# Editing an antibody Fv against the chromatin remodeling protein BSH

The binder covered the exposed edge of a β-sheet and the side of a neighboring helix on the chromatin structure-remodeling complex protein BSH from Pentapetalae. This surface mixed aromatic and aliphatic side chains with threonines and charged groups. All structures and effects on binding came from computation, and none was measured.

Target sequence: MKPYPAWTSFKSPVKFRIPTAENIVPIRLDIEIDGQRYRDTFTWNPSDPDSEISMFAKRTVKDLKLPPPFVTQIAQSIQVNIVVVARNFCG

Starting design: VH: DVKLVESGGGLVKLGGSLKLSCAASGFEFIMFGMSWVRQTPEKRLELVATISVAGLQTYHPDTMKGRFTISRDNAKNTLYLQMSSLKSEDTALYYCARRSGDPSIQVFYWGQGTTLTVSS VL: DVVMTQTPLSLPVSLGDPASISCRSSQSLLDYFGDTLLHWYLQKPGQSPKLLIYKASNRESGVPDKFSGSGSGTDFTLKISRVEAEDQGVYFCSQGLTLLHTFGGGTKLEIK

This is the structural model for those sequences.
Amino acid sequence: MKPYPAWTSFKSPVKFRIPTAENIVPIRLDIEIDGQRYRDTFTWNPSDPDSEISMFAKRTVKDLKLPPPFVTQIAQSIQVNIVVVARNFCG
Amino acid sequence: DVKLVESGGGLVKLGGSLKLSCAASGFEFIMFGMSWVRQTPEKRLELVATISVAGLQTYHPDTMKGRFTISRDNAKNTLYLQMSSLKSEDTALYYCARRSGDPSIQVFYWGQGTTLTVSS
Amino acid sequence: DVVMTQTPLSLPVSLGDPASISCRSSQSLLDYFGDTLLHWYLQKPGQSPKLLIYKASNRESGVPDKFSGSGSGTDFTLKISRVEAEDQGVYFCSQGLTLLHTFGGGTKLEIK
Repeated sequence: MKPYPAWTSFKSPVKFRIPTAENIVPIRLDIEIDGQRYRDTFTWNPSDPDSEISMFAKRTVKDLKLPPPFVTQIAQSIQVNIVVVARNFCG
Repeated sequence: DVKLVESGGGLVKLGGSLKLSCAASGFEFIMFGMSWVRQTPEKRLELVATISVAGLQTYHPDTMKGRFTISRDNAKNTLYLQMSSLKSEDTALYYCARRSGDPSIQVFYWGQGTTLTVSS
Repeated sequence: DVVMTQTPLSLPVSLGDPASISCRSSQSLLDYFGDTLLHWYLQKPGQSPKLLIYKASNRESGVPDKFSGSGSGTDFTLKISRVEAEDQGVYFCSQGLTLLHTFGGGTKLEIK
């Protein structure tokens, strides 16, 4: 499993600015399970309920015909990206 | 041999509508985000729309004012741009572009383009 | 959003001379993960743009080593050590930090 390394390969503290004027979090996913790979780039509104993350992950797995373990990994990776960005840009 | 072939351009009247297509081959289409980028007669490059891998998120600049809709059909390896309420400033060469697979890079790989001319 | 400013807009160069193109962004292009998302494309006459340099200084596969990119933050430079006729075209810088990528105005390089 290789989520985009927002938290597992943490570099020295760097101030990071979200590029949009809205409170939108950039999401970068790179997930590999048993030789299958899903990579994507999009934005997420952290004010959306957590159920939206689960629905997005399930629909993505269905539409791309990915194996079921990807549902959990996509959802967890989005949550990690939101938490890491919120810590660095809370205000 | 990665290939992006745009089609559907032509001459259209002010206020008209047109749908562009981009046929992708030589790579796994469903593994990549896709974009439309246009080149104006002044040779400026402008992103028109971007769509995520599964097609669940789309992005358009504010200047498009909901006139343009990007979509993809992953079963047909095809990217689309539906354009409406066309203005003279929409005259341009429209490129289909594949985004890089590695999310840490964020670059474009371009097709050959299809020309849209908006006239009165 | 992110404004990319290129100079010069026109660059006539004698055959065999070096060339240098500047690109400035309205904000830092350093992302959260430490990557600098500044890229260079070359559009030769009658062709589509092709990636030349990615992430400020990395040459794309097949790009000759006479092309080099440098810079960080908001100020970037593309250098060509010895200009040849096949290097003619329009050079664009681009930022990949936001999903709505933006481009510099282009620099037309031509042999005088």

Numbering runs sequentially along each chain rather than following an antibody scheme. Binder residues are marked heavy or light, and all others belong to the target. Each round was compared with the working design, the best one up to that point.

## 1. Heavy 106 and light 97

The first edits were heavy Gln106→Asn / light Leu97→Tyr. The glutamine, in CDR-H3, had hydrogen-bonded to Thr41, while the leucine only grazed Arg28.

The pair was computed to be unfavorable, and the starting sequence remained the working design. Neither new residue held a steady contact. Asparagine is a methylene shorter than glutamine and probably could not reach Thr41, although the tyrosine may also have contributed.

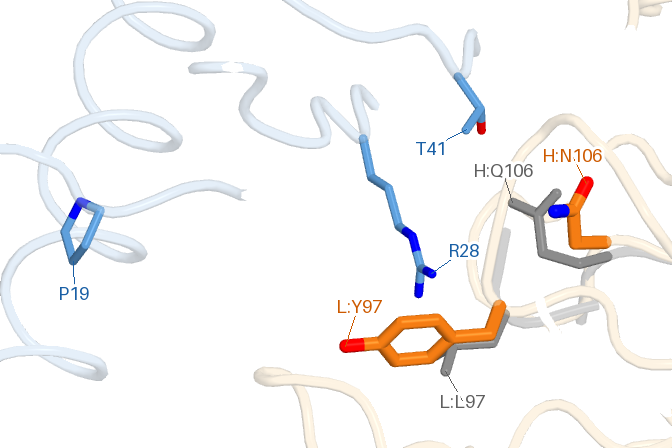
Heavy Gln106→Asn / light Leu97→Tyr near Pro19, Arg28 and Thr41, with old side chains in gray, new ones in orange and target residues in blue. Throughout, dashed lines are the polar contacts of just the one model drawn; a bond that most other predictions lack is treated as absent in the text.

## 2. Heavy 53 and 57

Heavy Val53→Leu / heavy Gln57→Lys altered CDR-H2. The valine had rested against Tyr38, Asp40 and Leu64, with a backbone hydrogen bond to Asp40, and the glutamine lay on Phe42.

The modelled interface improved, and both edits were kept. Leucine retained the packing partners without the hydrogen bond, lysine lay against Phe42, Trp44 and Phe56, and heavy Ile30 now met Leu64. Leucine may have filled the space between strand and helix better, and the long, positively tipped lysine plausibly suited the aromatic cluster. Their contributions were not separated.

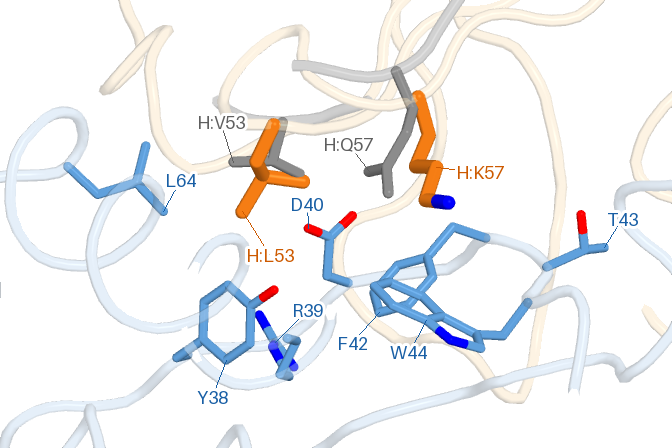
Heavy Val53→Leu / heavy Gln57→Lys with Tyr38, Asp40, Phe42, Trp44 and Leu64.

## 3. Heavy 99 and light 37

In heavy Arg99→Lys / light Leu37→Ile, the original residues had made only glancing contact, with Thr41 and Arg28 respectively.

These edits were expected to reduce affinity sharply and were discarded. Lysine still brushed Thr41, and isoleucine had no stable partner. The contacts did not explain so large an effect; one or both original residues may have supported the shape of the binding loops.

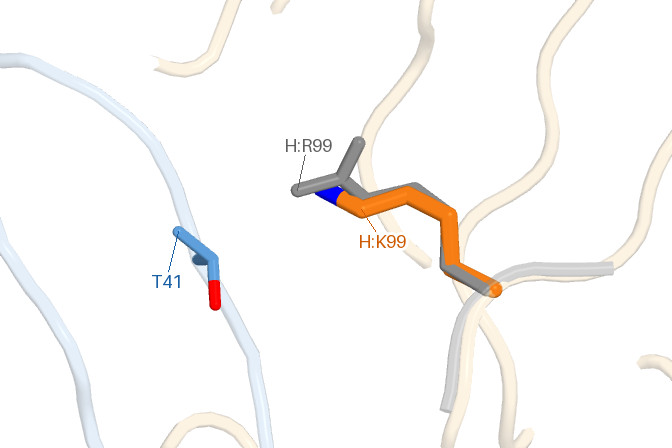
Heavy Arg99→Lys beside Thr41.

## 4. Heavy 53 and light 97

This round introduced heavy Leu53→Phe / light Leu97→Thr. The heavy-chain leucine sat among Tyr38, Asp40 and Leu64, and the light-chain leucine lay at the fringe of Arg28.

The modelled interface deteriorated severely, so the working design stood. The variant could not be placed reliably on the target, leaving its contacts unknown. A rigid phenyl ring may have been too bulky for the site, though an effect of the threonine could not be excluded.

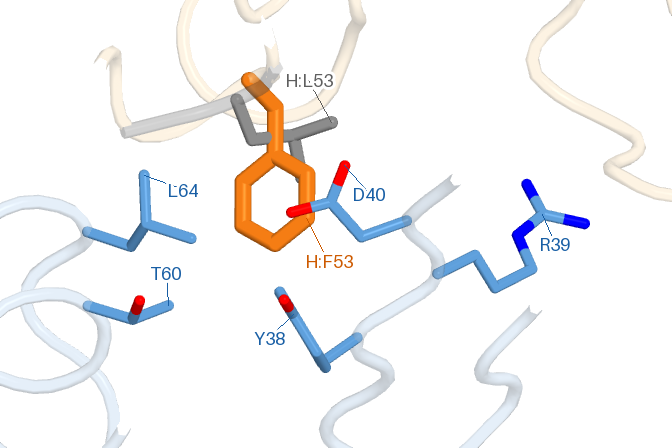
Heavy Leu53→Phe, superimposed on the earlier design's pose, with Tyr38, Asp40, Thr60 and Leu64.

## 5. Heavy 103 and light 99

Heavy Pro103→Val / light Leu99→Met changed both CDR3 loops. The proline had touched Tyr4, Arg28 and Arg39, its backbone hydrogen-bonding to Arg28, and the leucine covered Thr41 and Phe42.

The modelled interaction got stronger, and both edits entered the working design. Valine contacted Arg28, Arg39 and Asp40, while methionine kept the leucine's partners. Removing the proline ring may have let the loop settle against the sheet, or the flexible methionine may have fitted more closely.

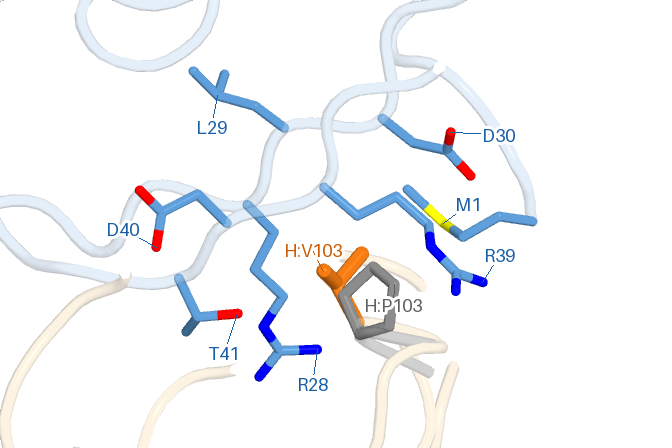
Heavy Pro103→Val with Arg28, Asp30, Arg39, Asp40 and Thr41.

## 6. Heavy 30 and light 33

Next came heavy Ile30→Lys / light Phe33→Tyr, in the CDR1 loops. The isoleucine had leaned on Leu64 and the phenylalanine on Arg28.

This combination was expected to enhance affinity and was carried forward. Lysine stayed against Leu64 and hydrogen-bonded to its backbone, a suitable role for an amine near the exposed carbonyls at a helix end. Tyrosine packed against Tyr4, Pro5 and Arg28 and hydrogen-bonded to Asn81. Elsewhere, heavy Ala54 met Thr60 and Asp63, and framework residue heavy Asn74 hydrogen-bonded to Asp63. Closer seating on the helix may have accounted for part of the gain.

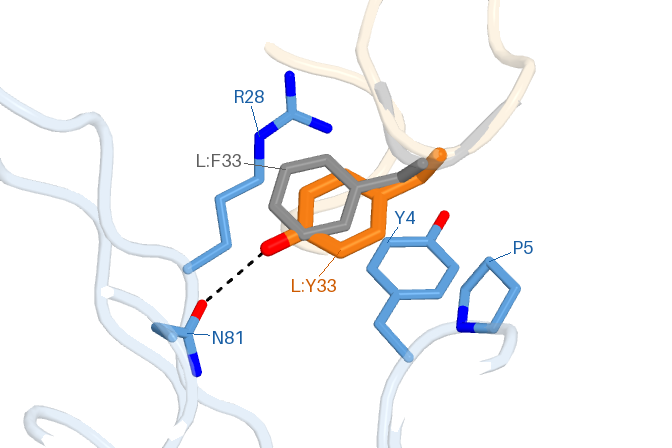
Light Phe33→Tyr with Tyr4, Pro5, Arg28 and Asn81.

## 7. Heavy 54 and 101

Heavy Ala54→Tyr / heavy Gly101→Met enlarged two small residues. The alanine had faced Thr60 and Asp63, and the glycine backbone hydrogen-bonded to Arg39.

The result was computed to be strongly unfavorable, and neither edit was retained. No dependable binding pose emerged. Both positions lay close to the target, so crowding at either was a plausible cause.

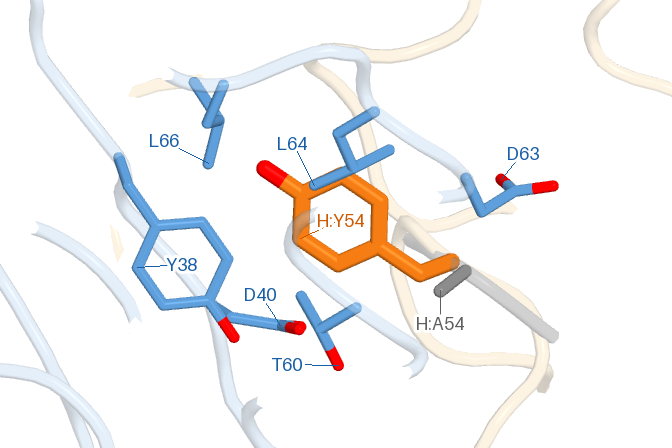
Heavy Ala54→Tyr, overlaid on the earlier design's pose, with Tyr38, Thr60, Asp63 and Leu64.

## 8. Heavy 101 and light 32

With heavy Gly101→Ala / light Tyr32→Ile, the edits fell on the glycine bonded to Arg39 and on a tyrosine lying against Val84 and Asn88.

Expected affinity was about the same, and the working design was unchanged. Alanine lost the hydrogen bond and only skimmed Arg39, while isoleucine contacted Val85 and Asn88. Unless the effects cancelled, neither that bond nor the aromatic ring appeared essential.

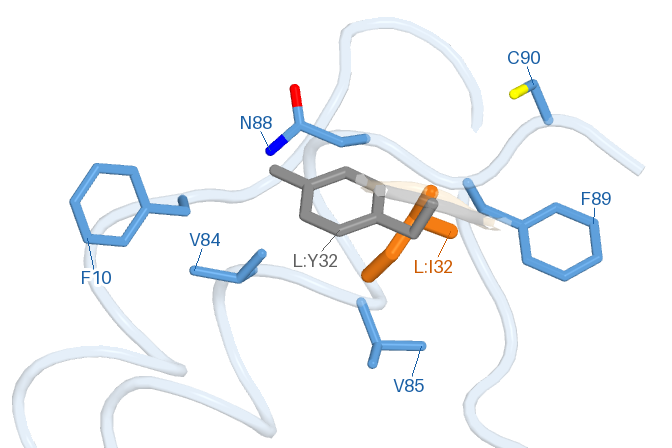
Light Tyr32→Ile with Val84, Val85 and Asn88.

## 9. Heavy 104 and light 33

Heavy Ser104→Ala / light Tyr33→Gln involved residues that both touched Tyr4. The light-chain tyrosine also contacted Pro5 and Arg28 and hydrogen-bonded to Asn81.

The modelled interaction was essentially unchanged, and the edits were not adopted. Neither replacement engaged the target consistently, although heavy Met31 gained contact with Leu64. The contacts near the target's N-terminus therefore seemed to contribute little, which cautioned against crediting the tyrosine for round 6.

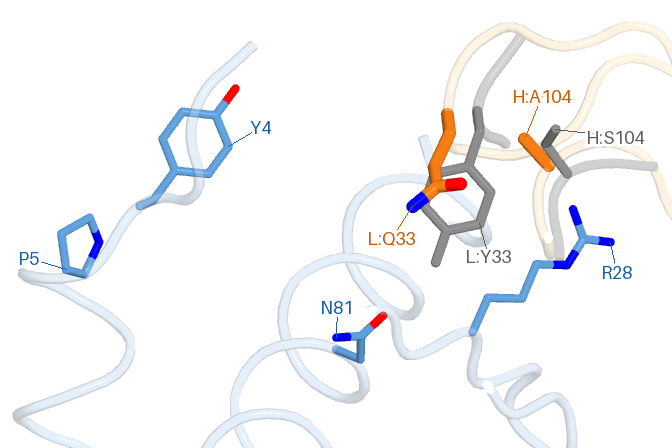
Heavy Ser104→Ala / light Tyr33→Gln with Tyr4, Pro5, Arg28 and Asn81.

## 10. Heavy 56 and 106

Heavy Leu56→Val / heavy Gln106→Asp shortened two side chains. The leucine had lain on Phe56 and Arg59, and the glutamine both packed against and hydrogen-bonded to Thr41.

The modelled interaction got weaker, and the variant was set aside. Valine kept the same partners, but aspartate made only marginal contact with Thr41. As in round 1, insufficient reach at heavy 106 was a likely factor, possibly compounded by the added charge or the smaller valine.

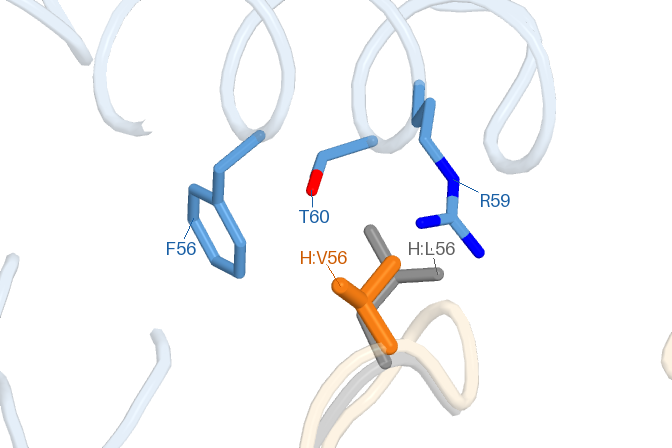
Heavy Leu56→Val with Phe56, Arg59 and Thr60.

## 11. Heavy 31 and light 99

The edits were heavy Met31→Phe / light Met99→Gln. The heavy-chain methionine had loosely bordered Arg37, Tyr38, Arg39 and Leu64, and the light-chain one covered Thr41 and Phe42.

The pair was computed to be roughly neutral and was not carried forward. Phenylalanine packed against Leu64 and Leu66, the new glutamine hydrogen-bonded to Thr41, and light Asp35 formed a salt bridge with Arg28. Heavy Gln106 lost its hold on Thr41. Gains and losses may have balanced, with one glutamine standing in for the other.

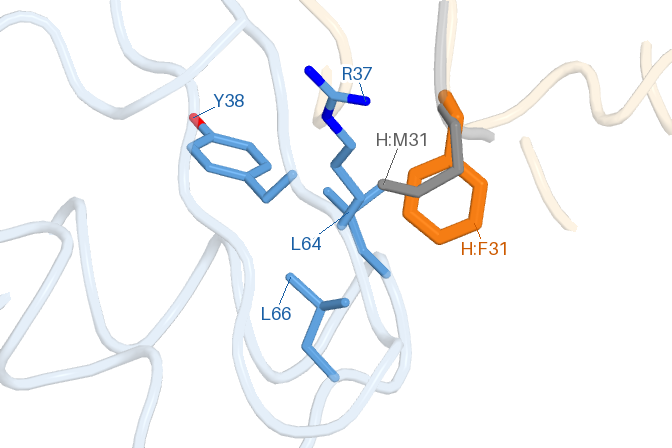
Heavy Met31→Phe with Arg37, Tyr38, Leu64 and Leu66.

## 12. Heavy 53 and 106

Heavy Leu53→Ala / heavy Gln106→Trp replaced the leucine among Tyr38, Asp40 and Leu64 and the glutamine bonded to Thr41.

A large reduction in affinity was expected, and both original residues stayed. Alanine touched only Asp40, and tryptophan lay on Thr41 without a hydrogen bond. Heavy Ala54 and heavy Asn74 lost Asp63, and heavy Val103 lost Arg39. New backbone bonds from heavy 53 and 54 to Asp40, and contact between heavy Leu56 and Thr60, evidently did not compensate. An underfilled hydrophobic site, the bulky indole or both may have shifted the binder.

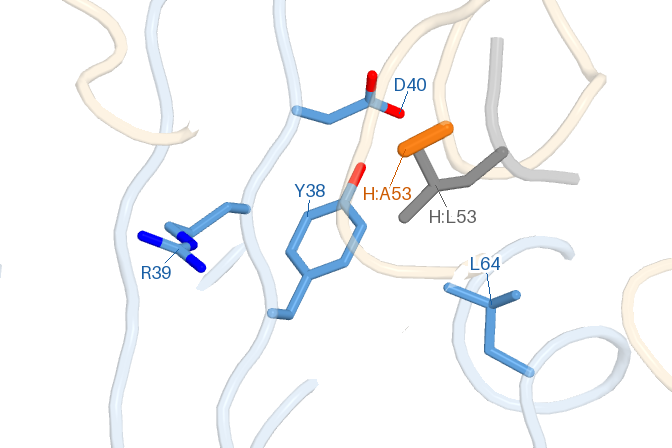
Heavy Leu53→Ala with Tyr38, Arg39, Asp40 and Leu64.

## 13. Heavy 52 and light 32

Before heavy Ser52→Asp / light Tyr32→Gln, the serine had sat just within reach of Asp40 and Thr41, and the tyrosine rested on Val84 and Asn88.

The modelled interface neither improved nor deteriorated appreciably, so the working design was retained. Aspartate put a negative charge near Asp40, and glutamine contacted Phe16 instead of the helix. Any repulsion was apparently small or offset, and light 32 again seemed permissive.

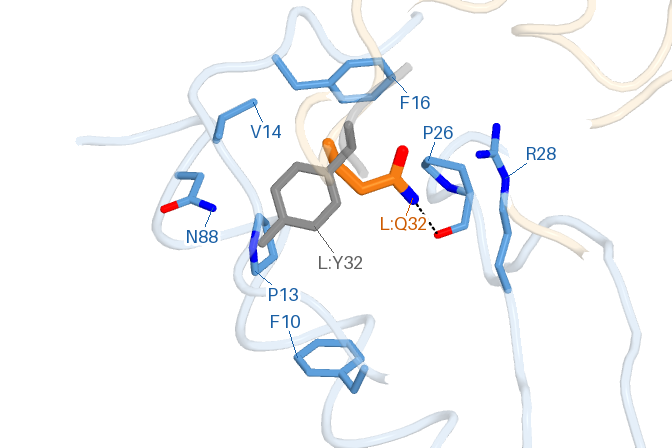
Light Tyr32→Gln with Phe10, Phe16, Arg28 and Asn88.

## 14. Heavy 56 and light 33

Heavy Leu56→Ile / light Tyr33→Glu revisited the leucine on Phe56 and Arg59 and the tyrosine contacting Tyr4, Pro5, Arg28 and Asn81.

Little change in affinity was expected, and the edits were left out. Isoleucine preserved the helix contacts, as suited a hydrophobic residue of equal size. Glutamate found no lasting partner, while heavy Met31 again met Leu64. As in round 9, the ring at light 33 appeared dispensable.

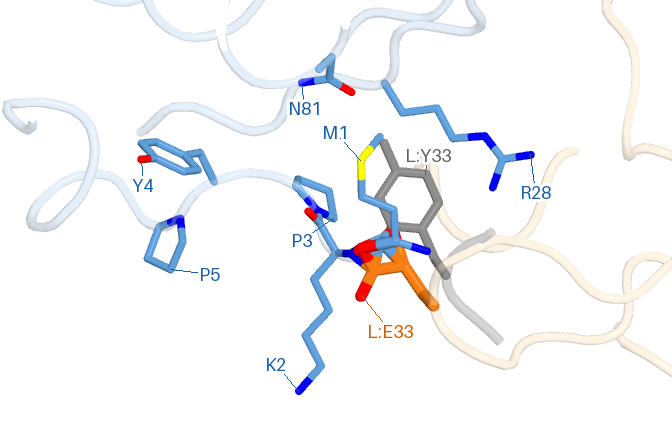
Light Tyr33→Glu with Tyr4, Pro5, Arg28 and Asn81.

## 15. Heavy 102 and light 31

Heavy Asp102→Tyr / light Asp31→Tyr exchanged two carboxylates for aromatic rings. The heavy-chain aspartate had only skirted Arg39, whereas the light-chain one formed a salt bridge with Arg28.

The modelled interaction became much weaker, and the edits were rejected. The tyrosines packed against Arg39 and Arg28 respectively, and heavy Leu53 gained a backbone hydrogen bond to Asp40. Packing probably could not replace charge complementarity with these arginines, although neither edit was tested alone.

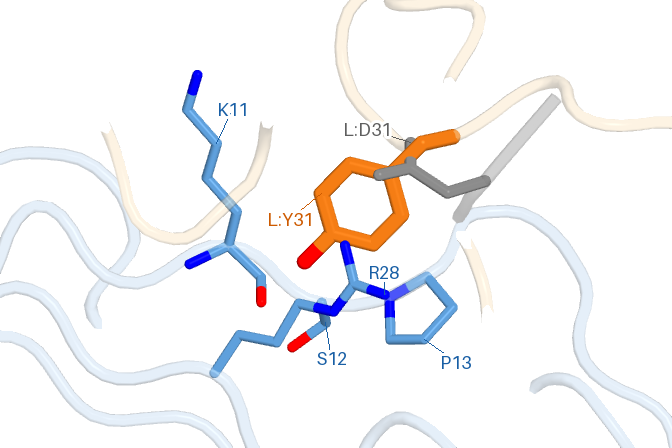
Light Asp31→Tyr with Lys11, Ser12, Pro13 and Arg28.

## What the predictions favored

The best design came from round 6 and carried heavy Ile30→Lys / Val53→Leu / Gln57→Lys / Pro103→Val and light Phe33→Tyr / Leu99→Met. Its interface was predicted with confidence and computed to be far more favorable than the starting one.

Final design: VH: DVKLVESGGGLVKLGGSLKLSCAASGFEFKMFGMSWVRQTPEKRLELVATISLAGLKTYHPDTMKGRFTISRDNAKNTLYLQMSSLKSEDTALYYCARRSGDVSIQVFYWGQGTTLTVSS VL: DVVMTQTPLSLPVSLGDPASISCRSSQSLLDYYGDTLLHWYLQKPGQSPKLLIYKASNRESGVPDKFSGSGSGTDFTLKISRVEAEDQGVYFCSQGLTMLHTFGGGTKLEIK

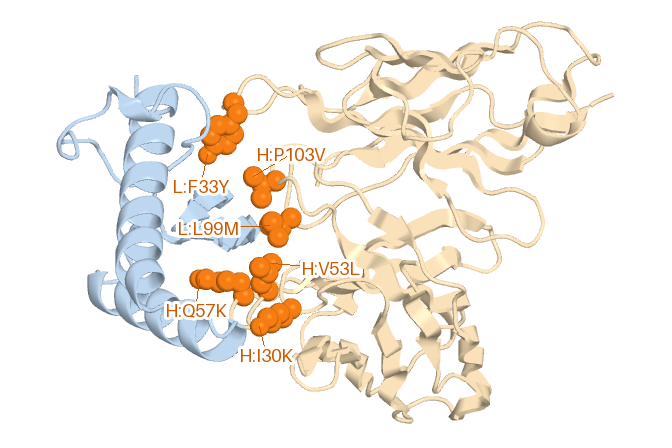
The final complex, with the target in pale blue, the binder in pale orange and side chains that differ from the start as orange spheres.

Because edits came in pairs, single-position preferences remained inferences. On the helix side, the predictions favored a medium aliphatic residue at heavy 53 between Tyr38 and Leu64, a small one at heavy 54, and leucine or isoleucine at heavy 56. Lysine suited heavy 57, against Phe42, Trp44 and Phe56, and heavy 30, at the Leu64 backbone.

Along the sheet, they favored valine at heavy 103, methionine at light 99, a glutamine able to reach Thr41, and acidic residues at light 31 and heavy 102 facing Arg28 and Arg39. Heavy Tyr59, never edited, packed against Phe42 and hydrogen-bonded to Thr43. Light 32 and 33 tolerated varied side chains.

The changes to avoid, according to the predictions, were aromatic or very small residues at heavy 53, added bulk at heavy 54 and 101 together, shorter or much larger residues at heavy 106, loss of both aspartates facing the arginines, and even conservative joint replacement of heavy Arg99 and light Leu37.